# Nanobody mutations at the interface with a GAF domain-containing protein

The target was a GAF domain-containing protein from Actinomycetota.

Target sequence: MLGLRRKRKDDVDAQVVLENLQRLEAVNATHLIGSEPRPEFDDLAEKASDALRAPMAFLSIVTADRTHLVGAAGLDGELEEVRQVACEESYCQHVVAFDDVLVVDNALADSLVADHPATADGVRAYLGVPIRKNGHTIGSFCVVDRKPRRWTDRNLATLEALAAQVTEAIG

Starting nanobody, numbered sequentially along its chain: QVQLVESGGGLVQAEGSLRLSCLVSGDLFSKHSAGWYRQAPGKQREFVARITGRGITYYADSVRGRFTISKDNSKKTLYLQMGSLQPEDTAVYYCRLGLFTDYWGQGTQVTVSS

In silico complex, binder last:
């Protein structure tokens, strides 16, 4: 362990970032919240699910209190119908707050998320990259598994390439 | 080991009410979200309602305004208060602990007659 620990991620007040008015203006500028679903985002989520061999994938757009599943693969039941969760229920809030990749190989062993509600609800692995609009992080493009994973640099590069396509599609 | 036991189902007339209970064994009930699903004959299991560990609720559109989900952490019990019941609410109702888990109850039958 280095003598000085970097404190950027651990010191970020996520609620301050989520409530930032300029960020929320960027979210609103996407016109994705409350509009008709666009199948290309589901298609991109499915590509990520297939390419990373993960049972679930999402394009999450994060407001101050809600995470909207604007694109999704592997959903059933509630999430297919409702397509949103409270921000506290999703690791995607951390991607937004940190403006950085979040890599979780084993949620039960990860000090950031071991006690997180999503972990209690069965998430065990997560790889998510920031989605940006107008210089602000508006969400996360991510894959999720109910089993632990070893996310590789190749997995991340693949997800980042698909996230670039997501960003182009958002506009 | 987590066990979930539903009760409170039965036969009821249309426009009637029932309250379902789900008793959860184990120490993790308060941290999990918990929910109700239902399955009518020949159909896929569908979402009804979920409540998070902090009390945020979600409802399927078909039951919003008629059903109320709640939980009592001290009794380790999940409830579904069902009002204004209609024949299309007839199904086996299952409780579930967690959003992405395989902790399911064995189900309780609700039958709504016209």
């Amino acid at each position: 362990m280095l003598g000085l620990r970097r404190k950027r991620k651990d010191d970020v007040d996520a609620q301050v970032v989520l409530e930032n008015l300029q960020r929320l203006e960027a979210v609103n500028a996407t016109h994705l919240i409350g509009s008709e679903p666009r199948p290309e985002f589901d298609d991109l989520a499915e590509k990520a699910s297939d390419a990373l061999r993960a049972p679930m994938a999402f394009l999450s757009i994060v407001t101050a209190d809600r995470t909207h599943l604007v694109g999704a693969a592997g959903l059933d039941g509630e999430l297919e119908e409702v397509r949103q969760v409270a921000c506290e229920e999703s690791y995607c809030q951390h991607v937004v707050a940190f403006d950085d990749v979040l890599v979780v190989d084993n949620a039960l062993a990860d000090s950031l998320v071991a006690d997180h509600p999503a972990t209690a609800d069965g998430v065990r692995a997560y790889l998510g990259v920031p989605i940006r609009k107008n210089g602000h992080t508006i969400g996360s493009f991510c894959v999720v598994d109910r089993k632990p994973r070893r996310w590789t640099d190749r997995n991340l590069a693949t997800l980042e390439a698909l996230a670039a396509q997501v960003t182009e599609a958002i506009g | 080991q987590v066990q979930l036991v539903e009760s409170g189902g039965g036969l009821v007339q249309a426009e009637g009410s029932l309250r379902l209970s789900c008793l959860v064994s184990g120490d993790l009930f308060s941290k999990h979200s918990a929910g109700w699903y239902r399955q009518a004959p020949g159909k896929q299991r569908e979402f009804v309602a979920r409540i998070t560990g902090r009390g945020i609720t979600y409802y399927a559109d078909s039951v919003r305004g008629r059903f109320t989900i709640s939980k009592d952490n001290s009794k380790k019990t999940l409830y579904l208060q069902m009002g204004s019941l209609q024949p299309e609410d007839t199904a086996v109702y299952y409780c579930r602990l967690g959003l992405f888990t395989d902790y399911w109850g064995q189900g309780t039958q609700v039958t709504v007659s016209s």

Every structure and binding outcome described here was predicted by computation, and none was measured.

## Trial 1: Y58→E

With Y58→E, recognition of the target was predicted to deteriorate sharply. In the starting design, which remained the template, this CDR2 tyrosine lay against target E78, V85 and E89 and hydrogen-bonded to E89 and the A86 backbone. The variant could not be placed reliably, plausibly because it lost the ring and brought a negative charge to an acidic surface.

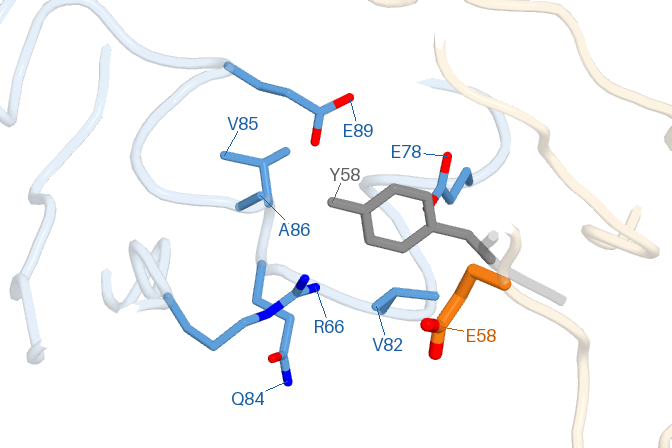
Y58→E, with the old side chain in gray, the new in orange, and target residues including E78, V85, A86 and E89 in blue. In every panel, a dashed line is a polar contact in that particular model; the description keeps to bonds found in a majority of the models.

## Trial 2: T52→S

Given T52→S in CDR2, predicted binding rose. Threonine had rested against target E89, whereas serine only grazed it, and binder framework residue F47 gained contact with target V82. Removing the methyl group may have let the nanobody settle more comfortably. The mutation entered the template.

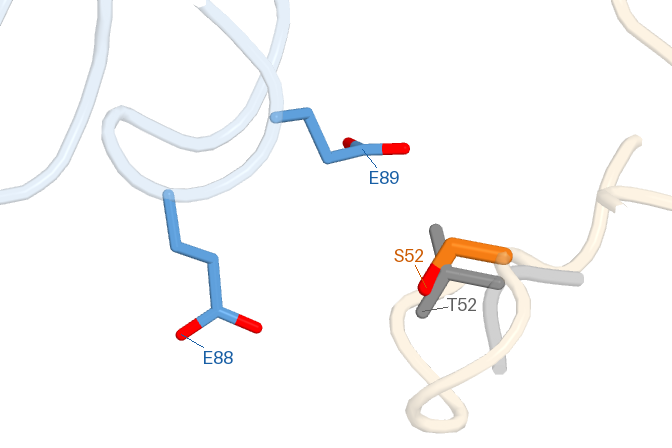
T52→S beside target E88 and E89.

## Trial 3: S33→D, R54→Y, I56→V and L99→W

Modelled binding strength for the S33→D, R54→Y, I56→V and L99→W variant was far lower than for the template. Binder S33 (CDR1) had hydrogen-bonded to target D121, R54 and I56 (CDR2) had both met target E88, and L99 (CDR3) had touched target L79 and D121. No dependable complex emerged. Repulsion between the new aspartate and target D121 was one possibility, but no mutation was isolated.

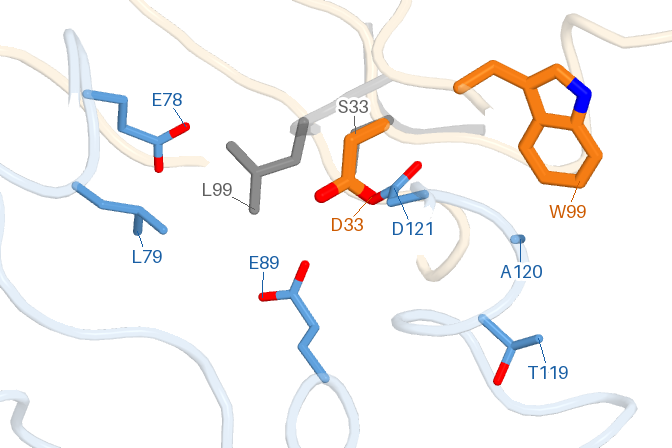
L99→W and S33→D, overlaid on the template's pose, near target L79, E89 and D121.

## Trial 4: R50→K, S52→R, R54→F and Y58→V

Under R50→K, S52→R, R54→F and Y58→V, all in CDR2, the interface was expected to become much weaker. Binder R50 had formed salt bridges with target E78 and E89, and R54 with target E88. The variant replaced both arginines, enlarged position 52 and removed the ring facing target V85. Its placement was uncertain, and the effects could not be separated.

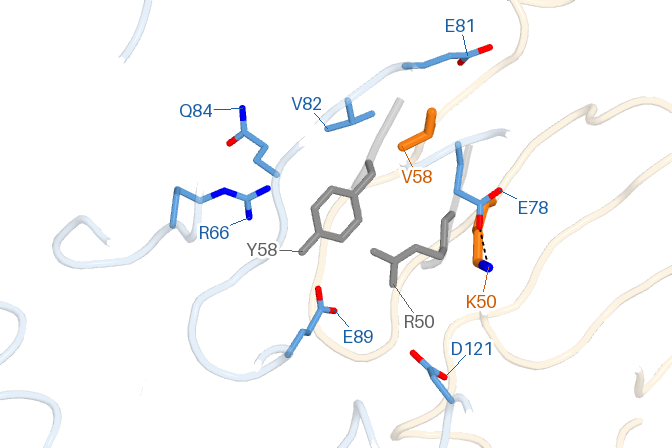
Y58→V and R50→K among target residues including E78, V82, Q84 and E89.

## Trial 5: R50→S

With R50→S, recognition was predicted to deteriorate. The salt bridges to target E78 and E89 gave way to a hydrogen bond with E78. Binder S52 gained a hydrogen bond to target E89, Y58 shifted its packing from target E89 to E78, and I56 lost contact with target E88. The new neutral contacts apparently did not compensate for an arginine spanning both carboxylates.

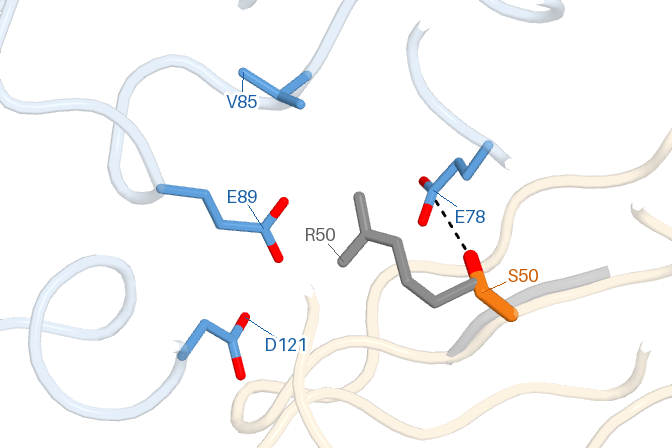
R50→S with target E78, V85, E89 and D121.

## Trial 6: G98→H

Computed binding dropped steeply given G98→H in CDR3. The glycine had only brushed target D121, and the histidine variant found no convincing position. A bulky ring may have crowded the place where CDR3 approached that aspartate, or the loop may have needed glycine's backbone freedom.

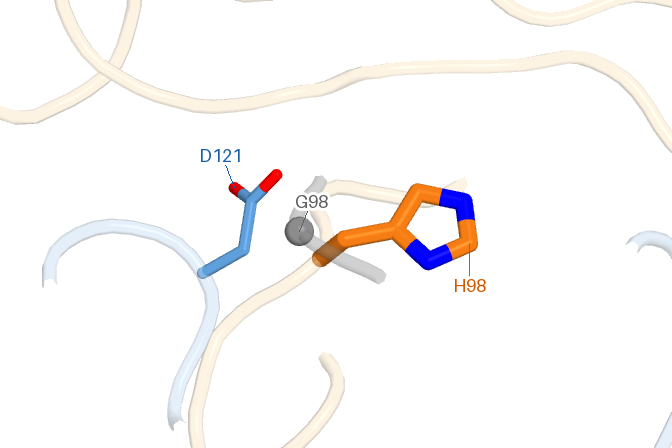
G98→H, overlaid on the template's pose, beside target D121.

## Trial 7: I56→G

Predicted binding strength for the I56→G variant was far below the template's. The CDR2 isoleucine had leaned on target A86 and E88, and without it the complex could not be modelled with confidence. Glycine offered no side chain for this packing and may also have loosened the loop.

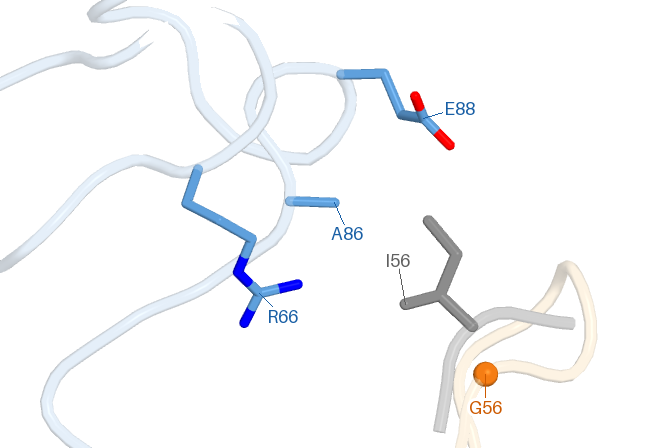
I56→G near target R66, A86 and E88.

## Trial 8: R54→V

Under R54→V, the modelled interface became neither appreciably stronger nor weaker. Arginine had formed a salt bridge with target E88 and lain against P117. Valine scarcely reached either, and binder I56 also lost its contact with target E88. This salt bridge therefore seemed dispensable, unlike those of binder R50. The template was unchanged.

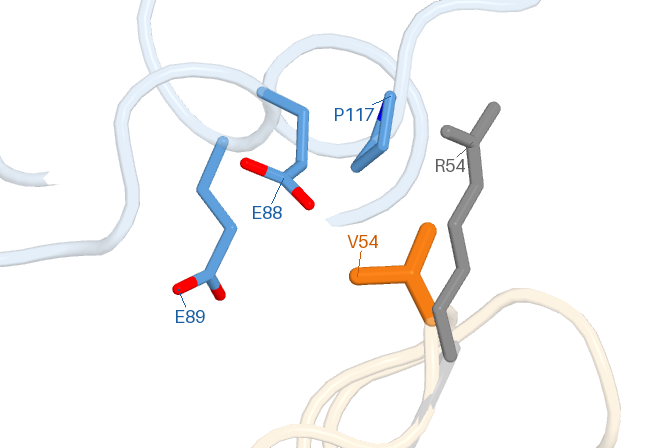
R54→V with target E88, E89 and P117.

## Trial 9: R50→K

With R50→K alone, recognition was expected to deteriorate severely. Lysine preserved the charge that had faced target E78 and E89, yet gave no trustworthy complex. This suggested that arginine's reach and branched hydrogen-bonding group mattered beyond charge. The contacts did not explain why lysine fared worse than serine.

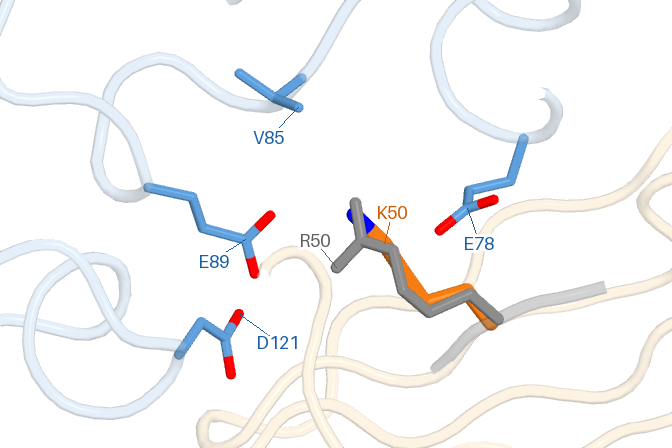
R50→K with target E78, V85, E89 and D121.

## Trial 10: R50→A, S52→D, L99→Y and F100→L

Given R50→A, S52→D, L99→Y and F100→L, predicted binding fell sharply. In CDR3, L99 had contacted target L79 and D121, while F100 had nestled among target M56, L79, D121, G122, V123 and R146. The variant had no well-defined placement. Losing the R50 salt bridges while adding an acid beside target E89 was probably unfavorable, although the CDR3 mutations could also have contributed.

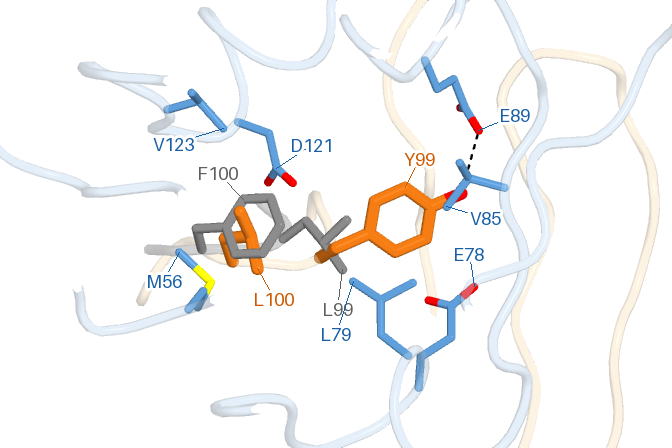
F100→L and L99→Y among target residues including M56, L79, D121 and V123.

## Trial 11: R50→N, R54→Y, R96→K and F100→K

Computed binding strength for the R50→N, R54→Y, R96→K and F100→K variant was much lower than for the template. Binder R96 in CDR3 had made only glancing contact with target D76. Likelier causes were the loss of R50 and the introduction of lysine at position 100, near target R146 and nonpolar M56, L79 and V123. No reliable complex was obtained, and the template still carried only T52→S.

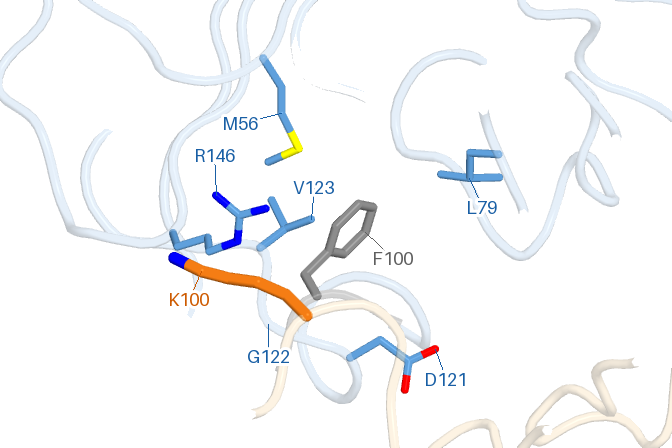
F100→K, overlaid on the template's pose, near target M56, L79, V123 and R146.

## Trial 12: H32→V, R54→G, I56→V and F100→L

Under H32→V, R54→G, I56→V and F100→L, the interface was predicted to become stronger. In CDR1, histidine's hydrogen bond to the target A120 backbone was replaced by valine packing against A120 and D121. Binder G54 reached target E88 through a backbone hydrogen bond instead of a salt bridge, and V56 retained contact with target A86. Binder L100 packed less widely than phenylalanine but still met target M56 and D121, with backbone hydrogen bonds to D121 and R146.

Elsewhere in the binder, S33 switched its hydrogen bonding from target D121 to E89, and Y58 lost its bond to that glutamate. Binder R50 gained a bond to the target Q84 backbone, and L28 touched target A120. No single mutation could be credited, and all four entered the template.

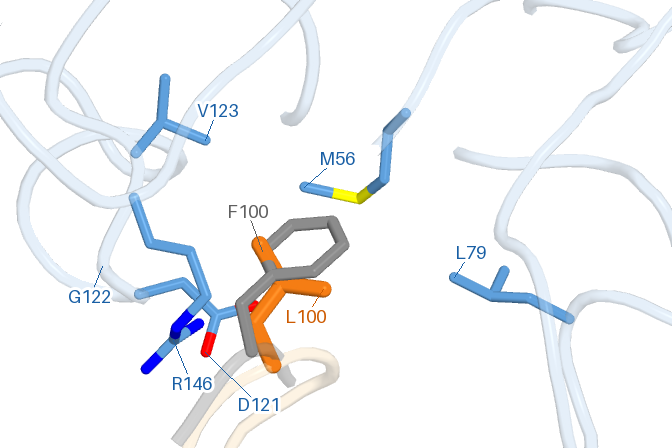
F100→L with target M56, L79, D121, G122, V123 and R146.

## Trial 13: V32→L

With V32→L, recognition was predicted to improve. Like valine, leucine sat against target A120 and D121. Meanwhile, binder L28 and L99 lost their packing against target A120 and L79, respectively, and R50 lost its salt bridge to target E89. The longer side chain may have fitted better, but the contacts did not explain the gain. The mutation was carried forward.

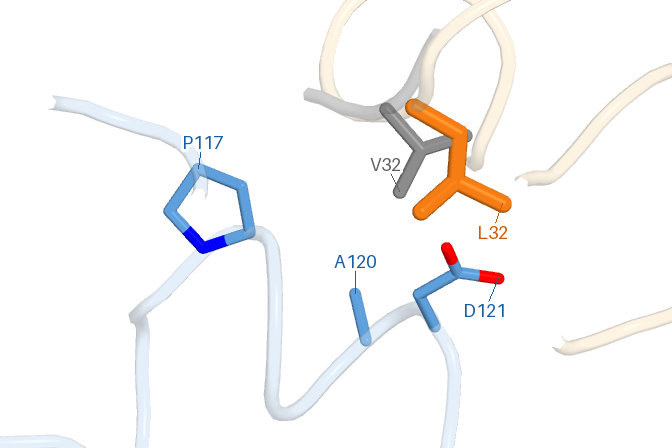
V32→L beside target P117, A120 and D121.

## Trial 14: L32→I, S33→Q, T57→N and L99→Y

Modelled binding dropped greatly given L32→I, S33→Q, T57→N and L99→Y. Binder I32 added contact with target P117, Y99 lay against target E78, L79 and V85, and N57 in CDR2 kept the backbone hydrogen bond to target R66. However, binder Q33 lacked serine's hydrogen bond to target E89, K31 lost its bond to the target D115 backbone, and V56 parted from target R66. The added packing may not have offset these losses. None of the mutations was retained.

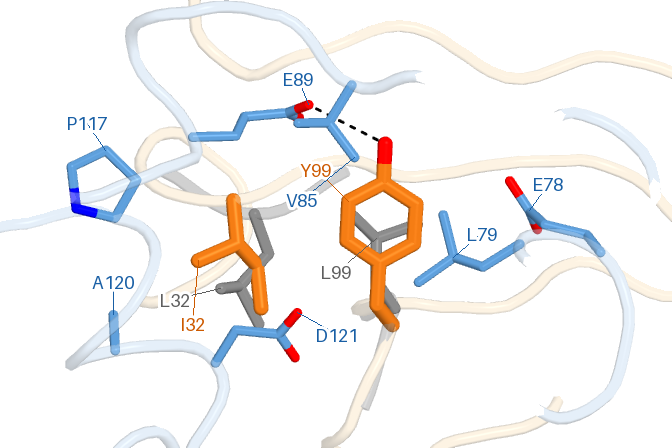
L99→Y and L32→I with target residues including E78, L79, V85, P117 and D121.

## Trial 15: Y58→F

Predicted binding strength for the Y58→F variant was higher than for the template. Tyrosine had contacted target V82, Q84 and V85 and hydrogen-bonded to the V85 and A86 backbones. Phenylalanine kept only the packing against Q84 and V85, while binder R50 regained its salt bridge with target E89. The ring thus appeared to matter more than the hydroxyl, and the mutation was kept.

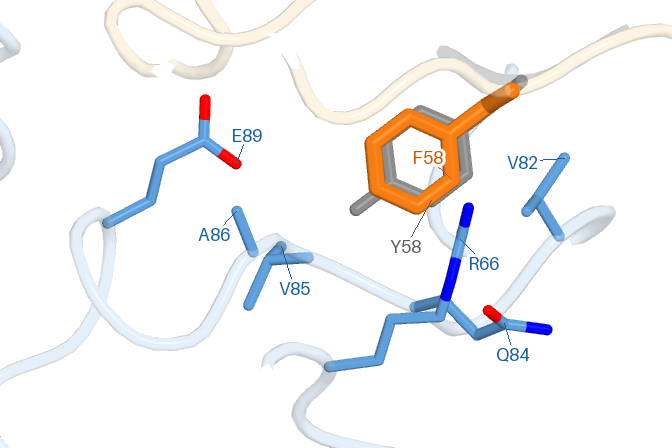
Y58→F with target R66, V82, Q84, V85, A86 and E89.

## The design combining H32→L, T52→S, R54→G, I56→V, Y58→F and F100→L

The best design overall had a confidently modelled interface and was predicted to bind far better than the starting nanobody.

Final sequence: QVQLVESGGGLVQAEGSLRLSCLVSGDLFSKLSAGWYRQAPGKQREFVARISGGGVTFYADSVRGRFTISKDNSKKTLYLQMGSLQPEDTAVYYCRLGLLTDYWGQGTQVTVSS

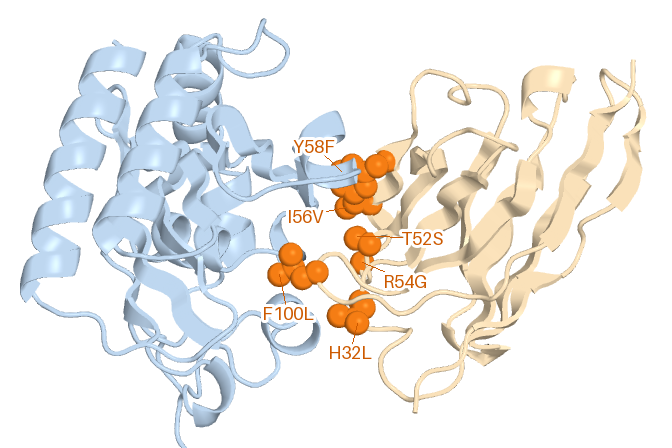
The final complex, with the target in pale blue, the binder in pale orange and side chains differing from the start as orange spheres.

The predictions favored a binder that met the target's acidic surface with well-placed polar groups and compact nonpolar side chains. In CDR2, this meant arginine at position 50 to bridge target E78 and E89, phenylalanine at 58 against target Q84 and V85, a branched aliphatic residue at 56 over target A86, and serine at 52 beside target E88 and E89. Position 54 needed no charge.

In CDR1, the favored design had leucine at 32 against target A120 and D121, and serine at 33 bonded to target E89. In CDR3, the backbone of L99, L100 and T101 held target D121, while the leucines met target L79 and M56.

The predictions disfavored replacing binder R50, even with lysine, and placing glutamate at 58, glycine at 56 or histidine at 98. Large aromatics at 99, lysine at 100 and replacements for S33 appeared only in unfavorable combinations, so the case against each was less certain.